Biochemist: The target is translation initiation factor IF-3 from unclassified Eubacteriales, possibly just one domain.

Target sequence: MKELLINEQIKAKEVRLFDQNGESVGVIPIKDALQKAEEVQLDLIAISPTAQPIVCKIMDYGKYRFELIKKEKEAKKKQKLIVIKEIKMSPSIEKHDIDIKINRAIKFLQDDCKLRICVQFKGREMAHRDIGYKILKAFMESISEYGVNDKAPMNEGNSLVINVEPKK

Starting binder: QSDEERIEEIRRAMRRLYRKYERPFRRFAESGNEYARVIFEIIQEDLEQLENTEDLEVARRVASRLRRQTRQLLAALRRARRARQ

In silico complex, binder last:
């Protein structure tokens, strides 16, 4: 969280000041900067508190704080919503059912979703994990125009899992 | 009149101002209006600063800010009430 320092909270002998119109006043004593802010009934705000000298601006503190919060919310909205869809298969899955799941996977990827593609083994099937790798390889070949996987398939309990991201 | 007496006079005036508007401002801040939430927080922070300062110039500056932000938030509240009618 950024520190917001205003008025008397600013501990410096001199500051680089920008007035309420954004015009540079130069480097002046903190006392004079405070007086200039009072003359226009605004606040002295440290906008670059790590600079030498500290950079300050004359502005309404409520407006400044609200604009910072709004800017942070807008930055968070630019982050994509990550939607992850799961597609499960057994190692005994028939070709018709694989084709149905491939078509669903393509639609999810076209909708900018990430996929978790799982081959789930039951009991005795655990001895034949090579079948799961073969199924996932063929599946990935079928969706290669729409998605990419950066990592090899991973074991998660009784399942073999591959994560797929949509292609740009 | 001493600085301590002047500061206490300022404290009493700002406490009275806060009591007058605290409940409607709190409701406005809790209604989901982000501007109201931010300004109400600043008002509360400024009241705390006023209670703790021994510097008359700081007390006067804080009081000026409290009055300004009370006016701003009250205007926003009146606009919000008109919009709901």
């Amino acid at each position: 969280m950024k520190e917001l320092l205003i008025n008397e909270q600013i501990k410096a002998k001199e500051v680089r000041l920008f007035d309420q119109n954004g015009e540079s006043v130069g480097v002046i004593p903190i006392k004079d900067a405070l007086q200039k802010a009072e003359e226009v009934q605004l606040d002295l705000i440290a906008i670059s508190p790590t600079a030498q000298p500290i950079v300050c601006k004359i502005m309404d503190y409520g407006k400044y704080r609200f604009e910072l919060i709004k800017k942070e919310k807008e930055a968070k909205k630019k982050q994509k919503l990550i939607v992850i869809k799961e597609i499960k298969m057994s190692p005994s899955i028939e070709k018709h059912d694989i084709d149905i799941k491939i078509n669903r996977a393509i639609k999810f990827l076209q909708d900018d979703c990430k996929l978790r593609i799982c081959v789930q083994f039951k009991g005795r099937e655990m001895a034949h994990r090579d079948i799961g790798y073969k199924i996932l390889k063929a599946f990935m070949e079928s969706i290669s125009e729409y998605g990419v996987n950066d990592k090899a398939p991973m074991n998660e309990g009784n399942s073999l899992v591959i994560n797929v991201e949509p292609k740009k | 009149q001493s600085d301590e007496e002047r500061i206490e006079e300022i404290r009493r005036a700002m406490r009275r101002l806060y009591r007058k508007y605290e409940r409607p401002f709190r409701r406005f801040a809790e209604s989901g209006n982000e501007y109201a939430r931010v300004i109400f927080e600043i008002i509360q922070e400024d009241l705390e600063q006023l209670e703790n300062t021994e510097d008359l110039e700081v007390a006067r500056r804080v009081a000026s800010r409290l009055r300004r932000q009370t006016r701003q938030l009250l205007a926003a509240l009146r606009r919000a009430r008109r919009a709901r009618q």

Structural biologist: Every structure and effect here is computed, not measured.

Biochemist: The binder's Ile42 rests against the target's Tyr61 and Arg65. Is Ile42 to Gln a predicted upgrade?

Structural biologist: No, a large downgrade, with no reliable bound structure. A polar amide probably suits that ring and arginine stem less well than a branched hydrocarbon.

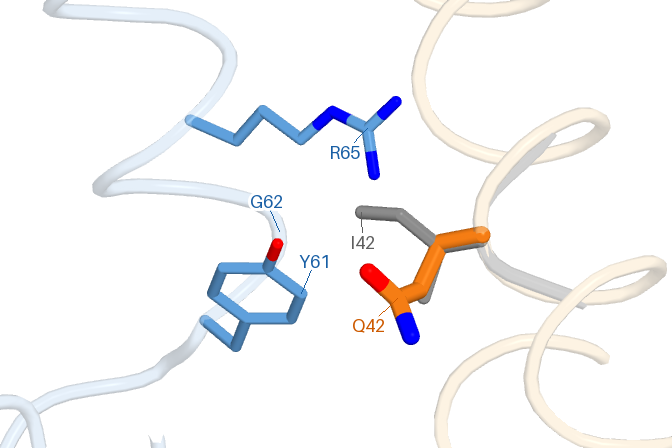
Ile42 to Gln overlaid on the reference pose near target Tyr61 and Arg65, with the old side chain gray, the new orange and target residues blue. Each close-up shows one of several predicted models, with close polar atoms joined by dashes; the text counts only contacts that most of the models share.

Biochemist: Binder Arg61 touches target Asn7 and pairs with Glu8 and Glu38; binder Arg65 pairs with target Asp43. Does Arg61 to Phe with Arg65 to Gln reduce predicted affinity?

Structural biologist: Yes, it seems to fall sharply, and the placement becomes uncertain. Losing two positive charges against an acidic patch could explain it.

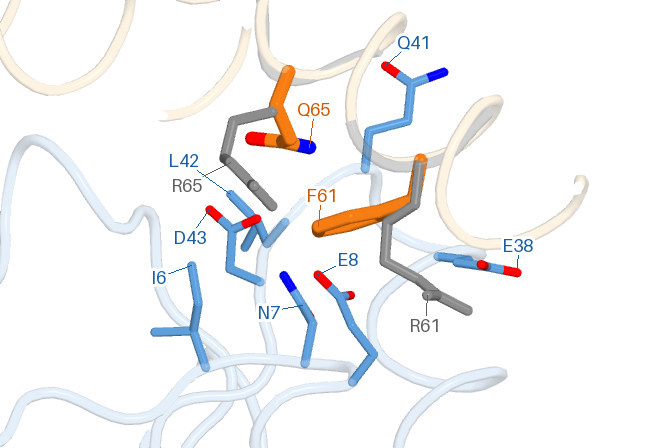
Arg61 to Phe and Arg65 to Gln, overlaid on the reference pose near target Glu8, Glu38 and Asp43.

Biochemist: How would Gln49 to Arg with Arg65 to Tyr change the interaction? Binder Gln49 hydrogen-bonds to target Glu8, and binder Arg65 pairs with Asp43.

Structural biologist: It would be expected to weaken it greatly, and no clear pose emerges. Arginine might suit Glu8, but tyrosine cannot balance Asp43's charge. Either substitution could be responsible.

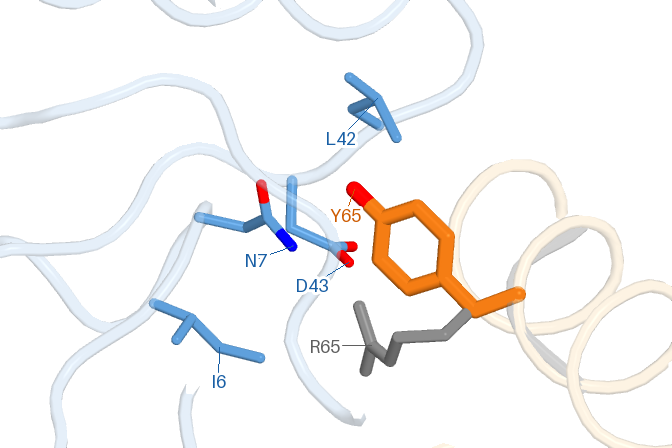
Arg65 to Tyr, overlaid on the reference pose near target Ile6 and Asp43.

Biochemist: Binder Arg68 bridges target Asp43 and Asp60 and hydrogen-bonds to the target's Gln41 backbone. Is Arg68 to Ile an upgrade, alongside Gln49 to Arg at the Glu8 contact?

Structural biologist: No, a large predicted downgrade, with no dependable docking. Isoleucine can make none of those polar bonds, though Arg49 may contribute too.

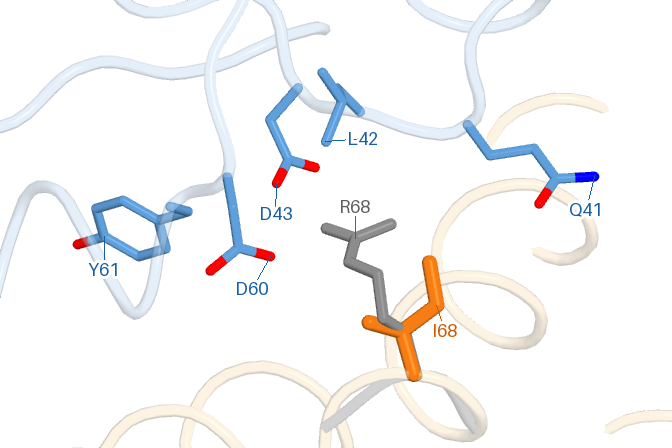
Arg68 to Ile, overlaid on the reference pose near target Gln41, Asp43 and Asp60.

Biochemist: Binder Glu34 touches target Phe66 and pairs with Lys73; binder Glu41 pairs with target Arg65. Does Glu34 to Asp with Glu41 to Met reduce affinity?

Structural biologist: Yes, predicted affinity decreases, and the pose is unresolved. Aspartate keeps the charge with less reach, while methionine offers the target's arginine no strong polar partner.

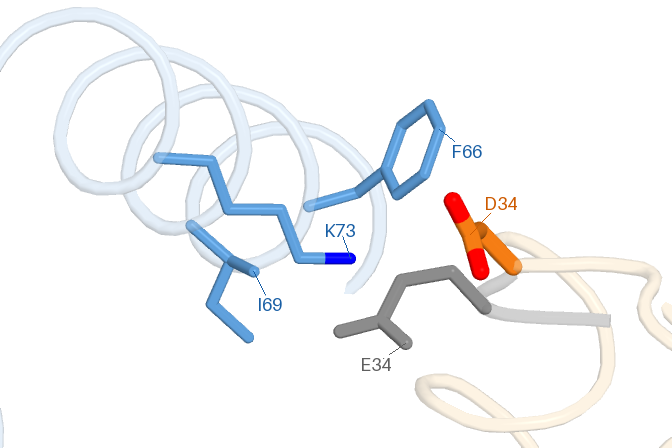
Glu34 to Asp near target Phe66 and Lys73.

Biochemist: Binder Val38 nestles against target Arg65, Phe66 and Ile69; binder Gln69 only grazes Tyr61 and Gly62. How would Val38 to Ile with Gln69 to Tyr change things?

Structural biologist: It would weaken predicted binding. Both side chains grow, so crowding is plausible, but there is no trustworthy structure to check.

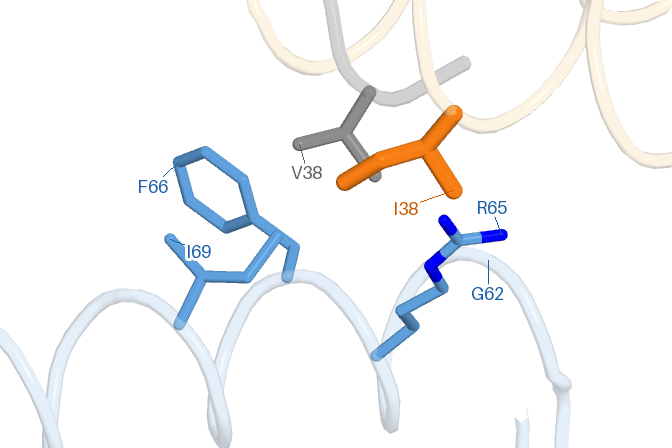
Val38 to Ile near target Arg65, Phe66 and Ile69.

Biochemist: Is Arg65 to Met alone an upgrade, at the binder's salt bridge to target Asp43?

Structural biologist: No, a large predicted downgrade, without a settled pose. Methionine is long and flexible too, so arginine's charged tip probably matters. That fits the glutamine and tyrosine variants.

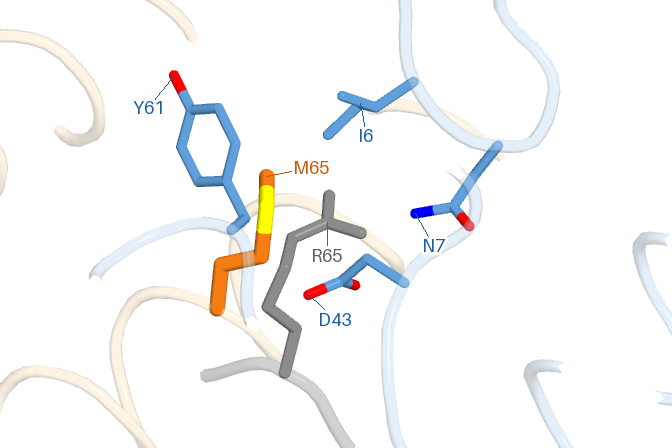
Arg65 to Met near target Ile6 and Asp43.

Biochemist: Binder Glu45 pairs with target Arg65, and binder Val58 leans on target Glu8. Does Glu45 to Tyr with Val58 to Ile reduce affinity?

Structural biologist: Yes, modelled affinity drops steeply, and the arrangement is uncertain. I suspect the lost acid, but added bulk at either position could matter.

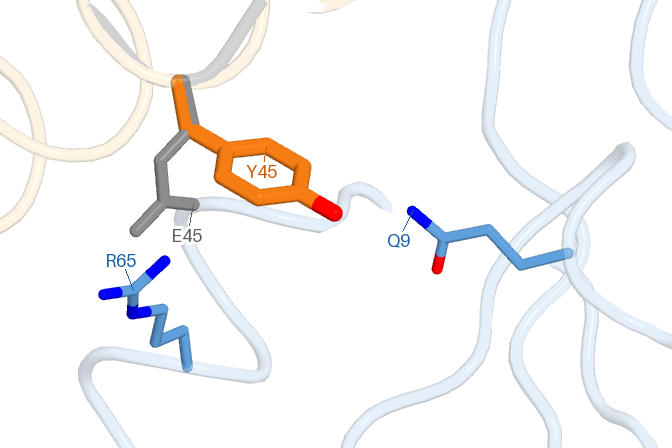
Glu45 to Tyr, overlaid on the reference pose near target Gln9 and Arg65.

Biochemist: How would Glu34 to Asp with Glu41 to Gln change the interaction? These binder glutamates meet target Phe66 and Lys73, and target Arg65, respectively.

Structural biologist: It would strengthen it, in the prediction, so this becomes the reference. Asp34 keeps the Lys73 salt bridge but leaves Phe66, and Gln41 only brushes target Arg65. Those contacts don't explain the gain. Since Asp34 also accompanied Met41, glutamine evidently suits position 41 better than methionine, perhaps by staying polar.

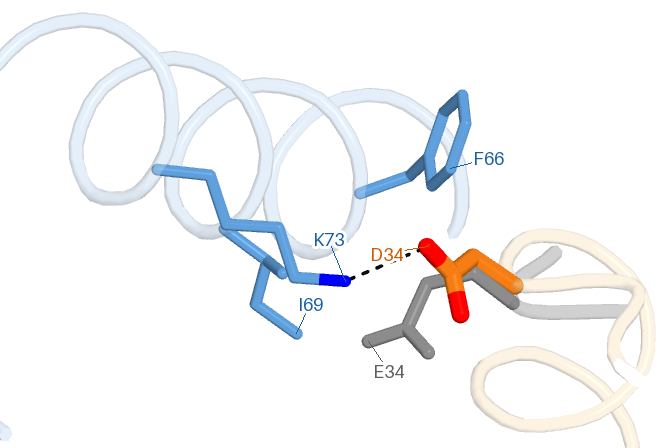
Glu34 to Asp beside target Phe66, Ile69 and Lys73.

Biochemist: Is Glu45 to Gln with Arg68 to Lys an upgrade? Binder Glu45 pairs with target Arg65, while binder Arg68 holds Asp43, Asp60 and the Gln41 backbone.

Structural biologist: No, a large predicted downgrade from the new reference, with no convincing pose. Glutamine drops a charge, and lysine lacks arginine's broad fan of hydrogen-bond donors. Either might be costly.

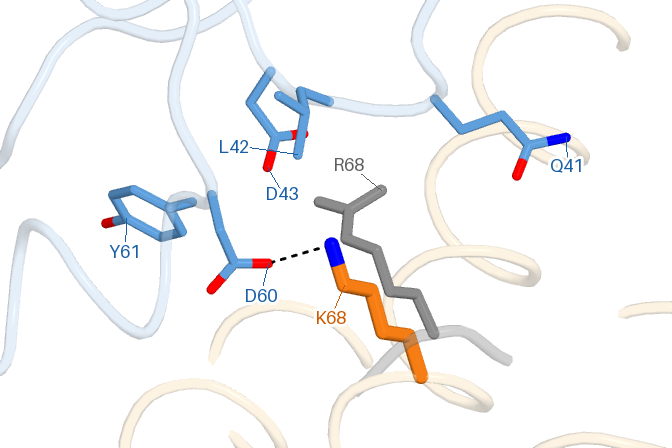
Arg68 to Lys near target Gln41, Asp43 and Asp60.

Biochemist: Binder Gln72 hydrogen-bonds to target Asp60. Does Gln72 to Asn reduce affinity?

Structural biologist: No, predicted affinity rises greatly, and this becomes the reference. Asn72 hardly reaches Asp60, but binder Gln69 now hydrogen-bonds to it, and binder Arg65 settles against target Ile6. The shorter side chain may let its neighbours fit better.

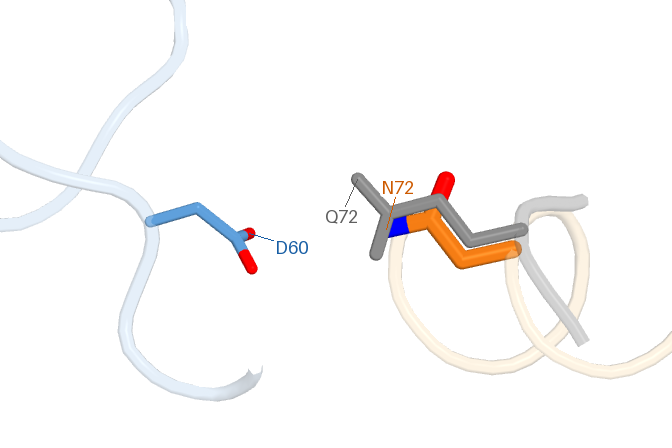
Gln72 to Asn near target Asp60.

Biochemist: Binder Ile39 sits on target Gly62, while binder Arg79 has no lasting target contact. How would Ile39 to Gln with Arg79 to Lys change the interaction?

Structural biologist: It would be expected to weaken it. Gln39 still covers Gly62 and adds a hydrogen bond to its backbone; Lys79 stays out of contact. The new bond may not repay burying an amide.

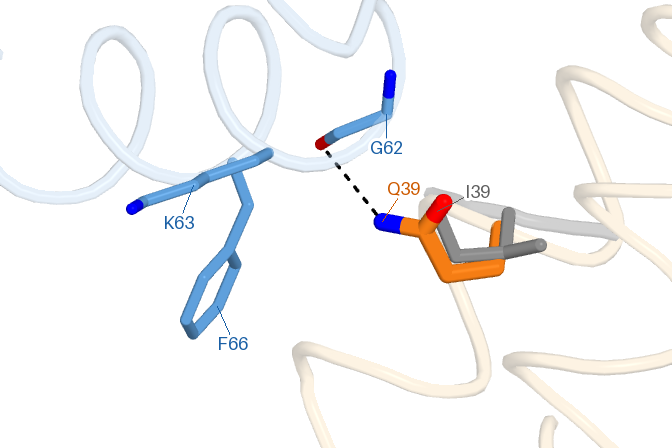
Ile39 to Gln near target Gly62, Lys63 and Phe66.

Biochemist: Is Ile39 to Gln, at that Gly62 contact, an upgrade with Leu73 to Ala? Binder Leu73 doesn't consistently touch the target.

Structural biologist: No, a large predicted downgrade. Gln39 only skims target Gly62 and Lys63, Ala73 stays clear, and binder Arg68 gains contact with target Leu42. Leucine might support the binder's own helix packing.

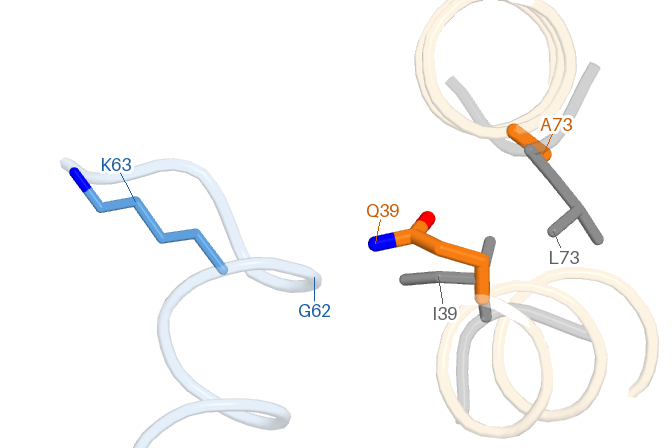
Ile39 to Gln and Leu73 to Ala, with target Gly62 and Lys63.

Biochemist: Does Ile39 to Gln with Gln49 to Glu reduce affinity? The original binder residues cover target Gly62 and hydrogen-bond to Glu8, respectively.

Structural biologist: Yes, computed affinity falls sharply. Gln39 touches Gly62 and bonds to its backbone, but Glu49 puts a negative charge beside target Glu8, where repulsion probably adds to the loss.

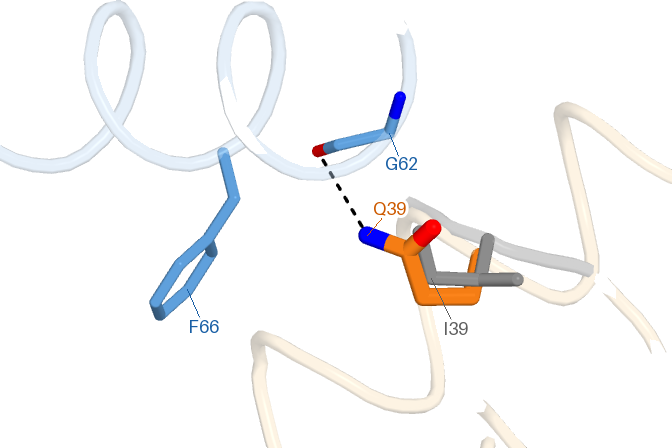
Ile39 to Gln near target Gly62 and Phe66.

Biochemist: How would Ile39 to Gln, over target Gly62, change the interaction alongside Arg78 to Ala? Binder Arg78 has no persistent target contact.

Structural biologist: It would weaken predicted binding. Gln39 again touches Gly62 and bonds to its backbone, while Ala78 stays away. Every Gln39 variant loses ground, which suggests isoleucine fits better, though that substitution never appears alone.

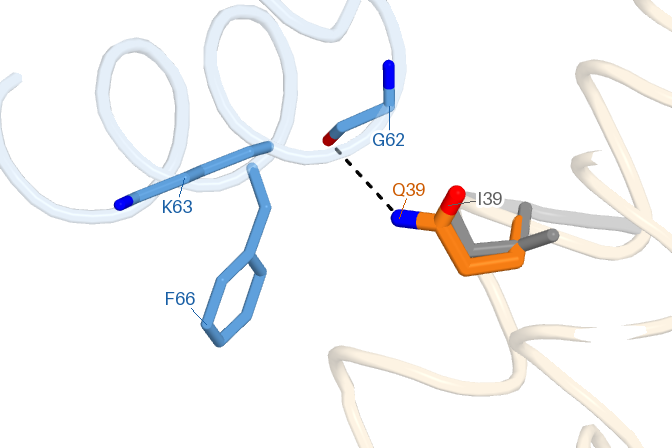
Ile39 to Gln beside target Gly62, Lys63 and Phe66.

Biochemist: Which design comes out best overall?

Structural biologist: The one carrying Glu34 to Asp, Glu41 to Gln and Gln72 to Asn, predicted to bind far better than the start. In its confidently modelled interface, binder Gln41 hydrogen-bonds to target Arg65.

Final binder: QSDEERIEEIRRAMRRLYRKYERPFRRFAESGNDYARVIFQIIQEDLEQLENTEDLEVARRVASRLRRQTRNLLAALRRARRARQ

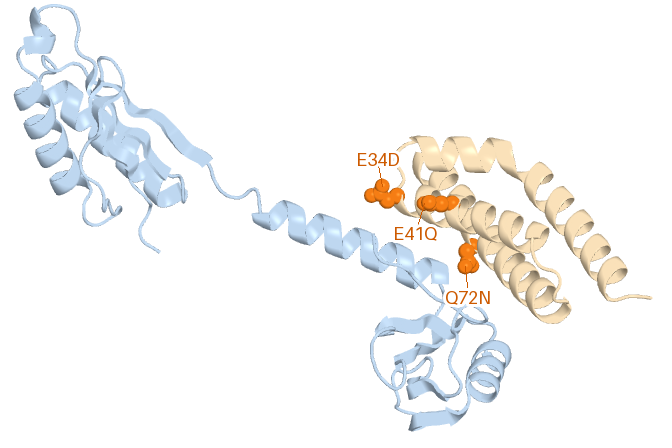
The final complex, with the target pale blue, the binder pale orange and side chains differing from the start as orange spheres.

Biochemist: So what does this target want from a binder?

Structural biologist: The predictions favor two complementary helices. On the binder's second helix, Tyr35, Val38, Ile39 and Ile42 cover target Tyr61, Gly62, Arg65 and Phe66. Around them, acids at 34 and 45 meet target Lys73 and Arg65, and neutral amides at 41 and 49 meet target Arg65 and Glu8.

On the third helix, they favor arginines at 61, 65 and 68, facing target Glu8, Glu38, Asp43 and Asp60, plus a short asparagine at 72, with Gln69 bonding to Asp60. Single substitutions support only Ile42, Arg65 and Asn72; the rest is inferred from pairs and contacts.

They argue against replacing those arginines, putting glutamine at 39 or 42, neutralizing Glu45, or placing an acid beside target Glu8.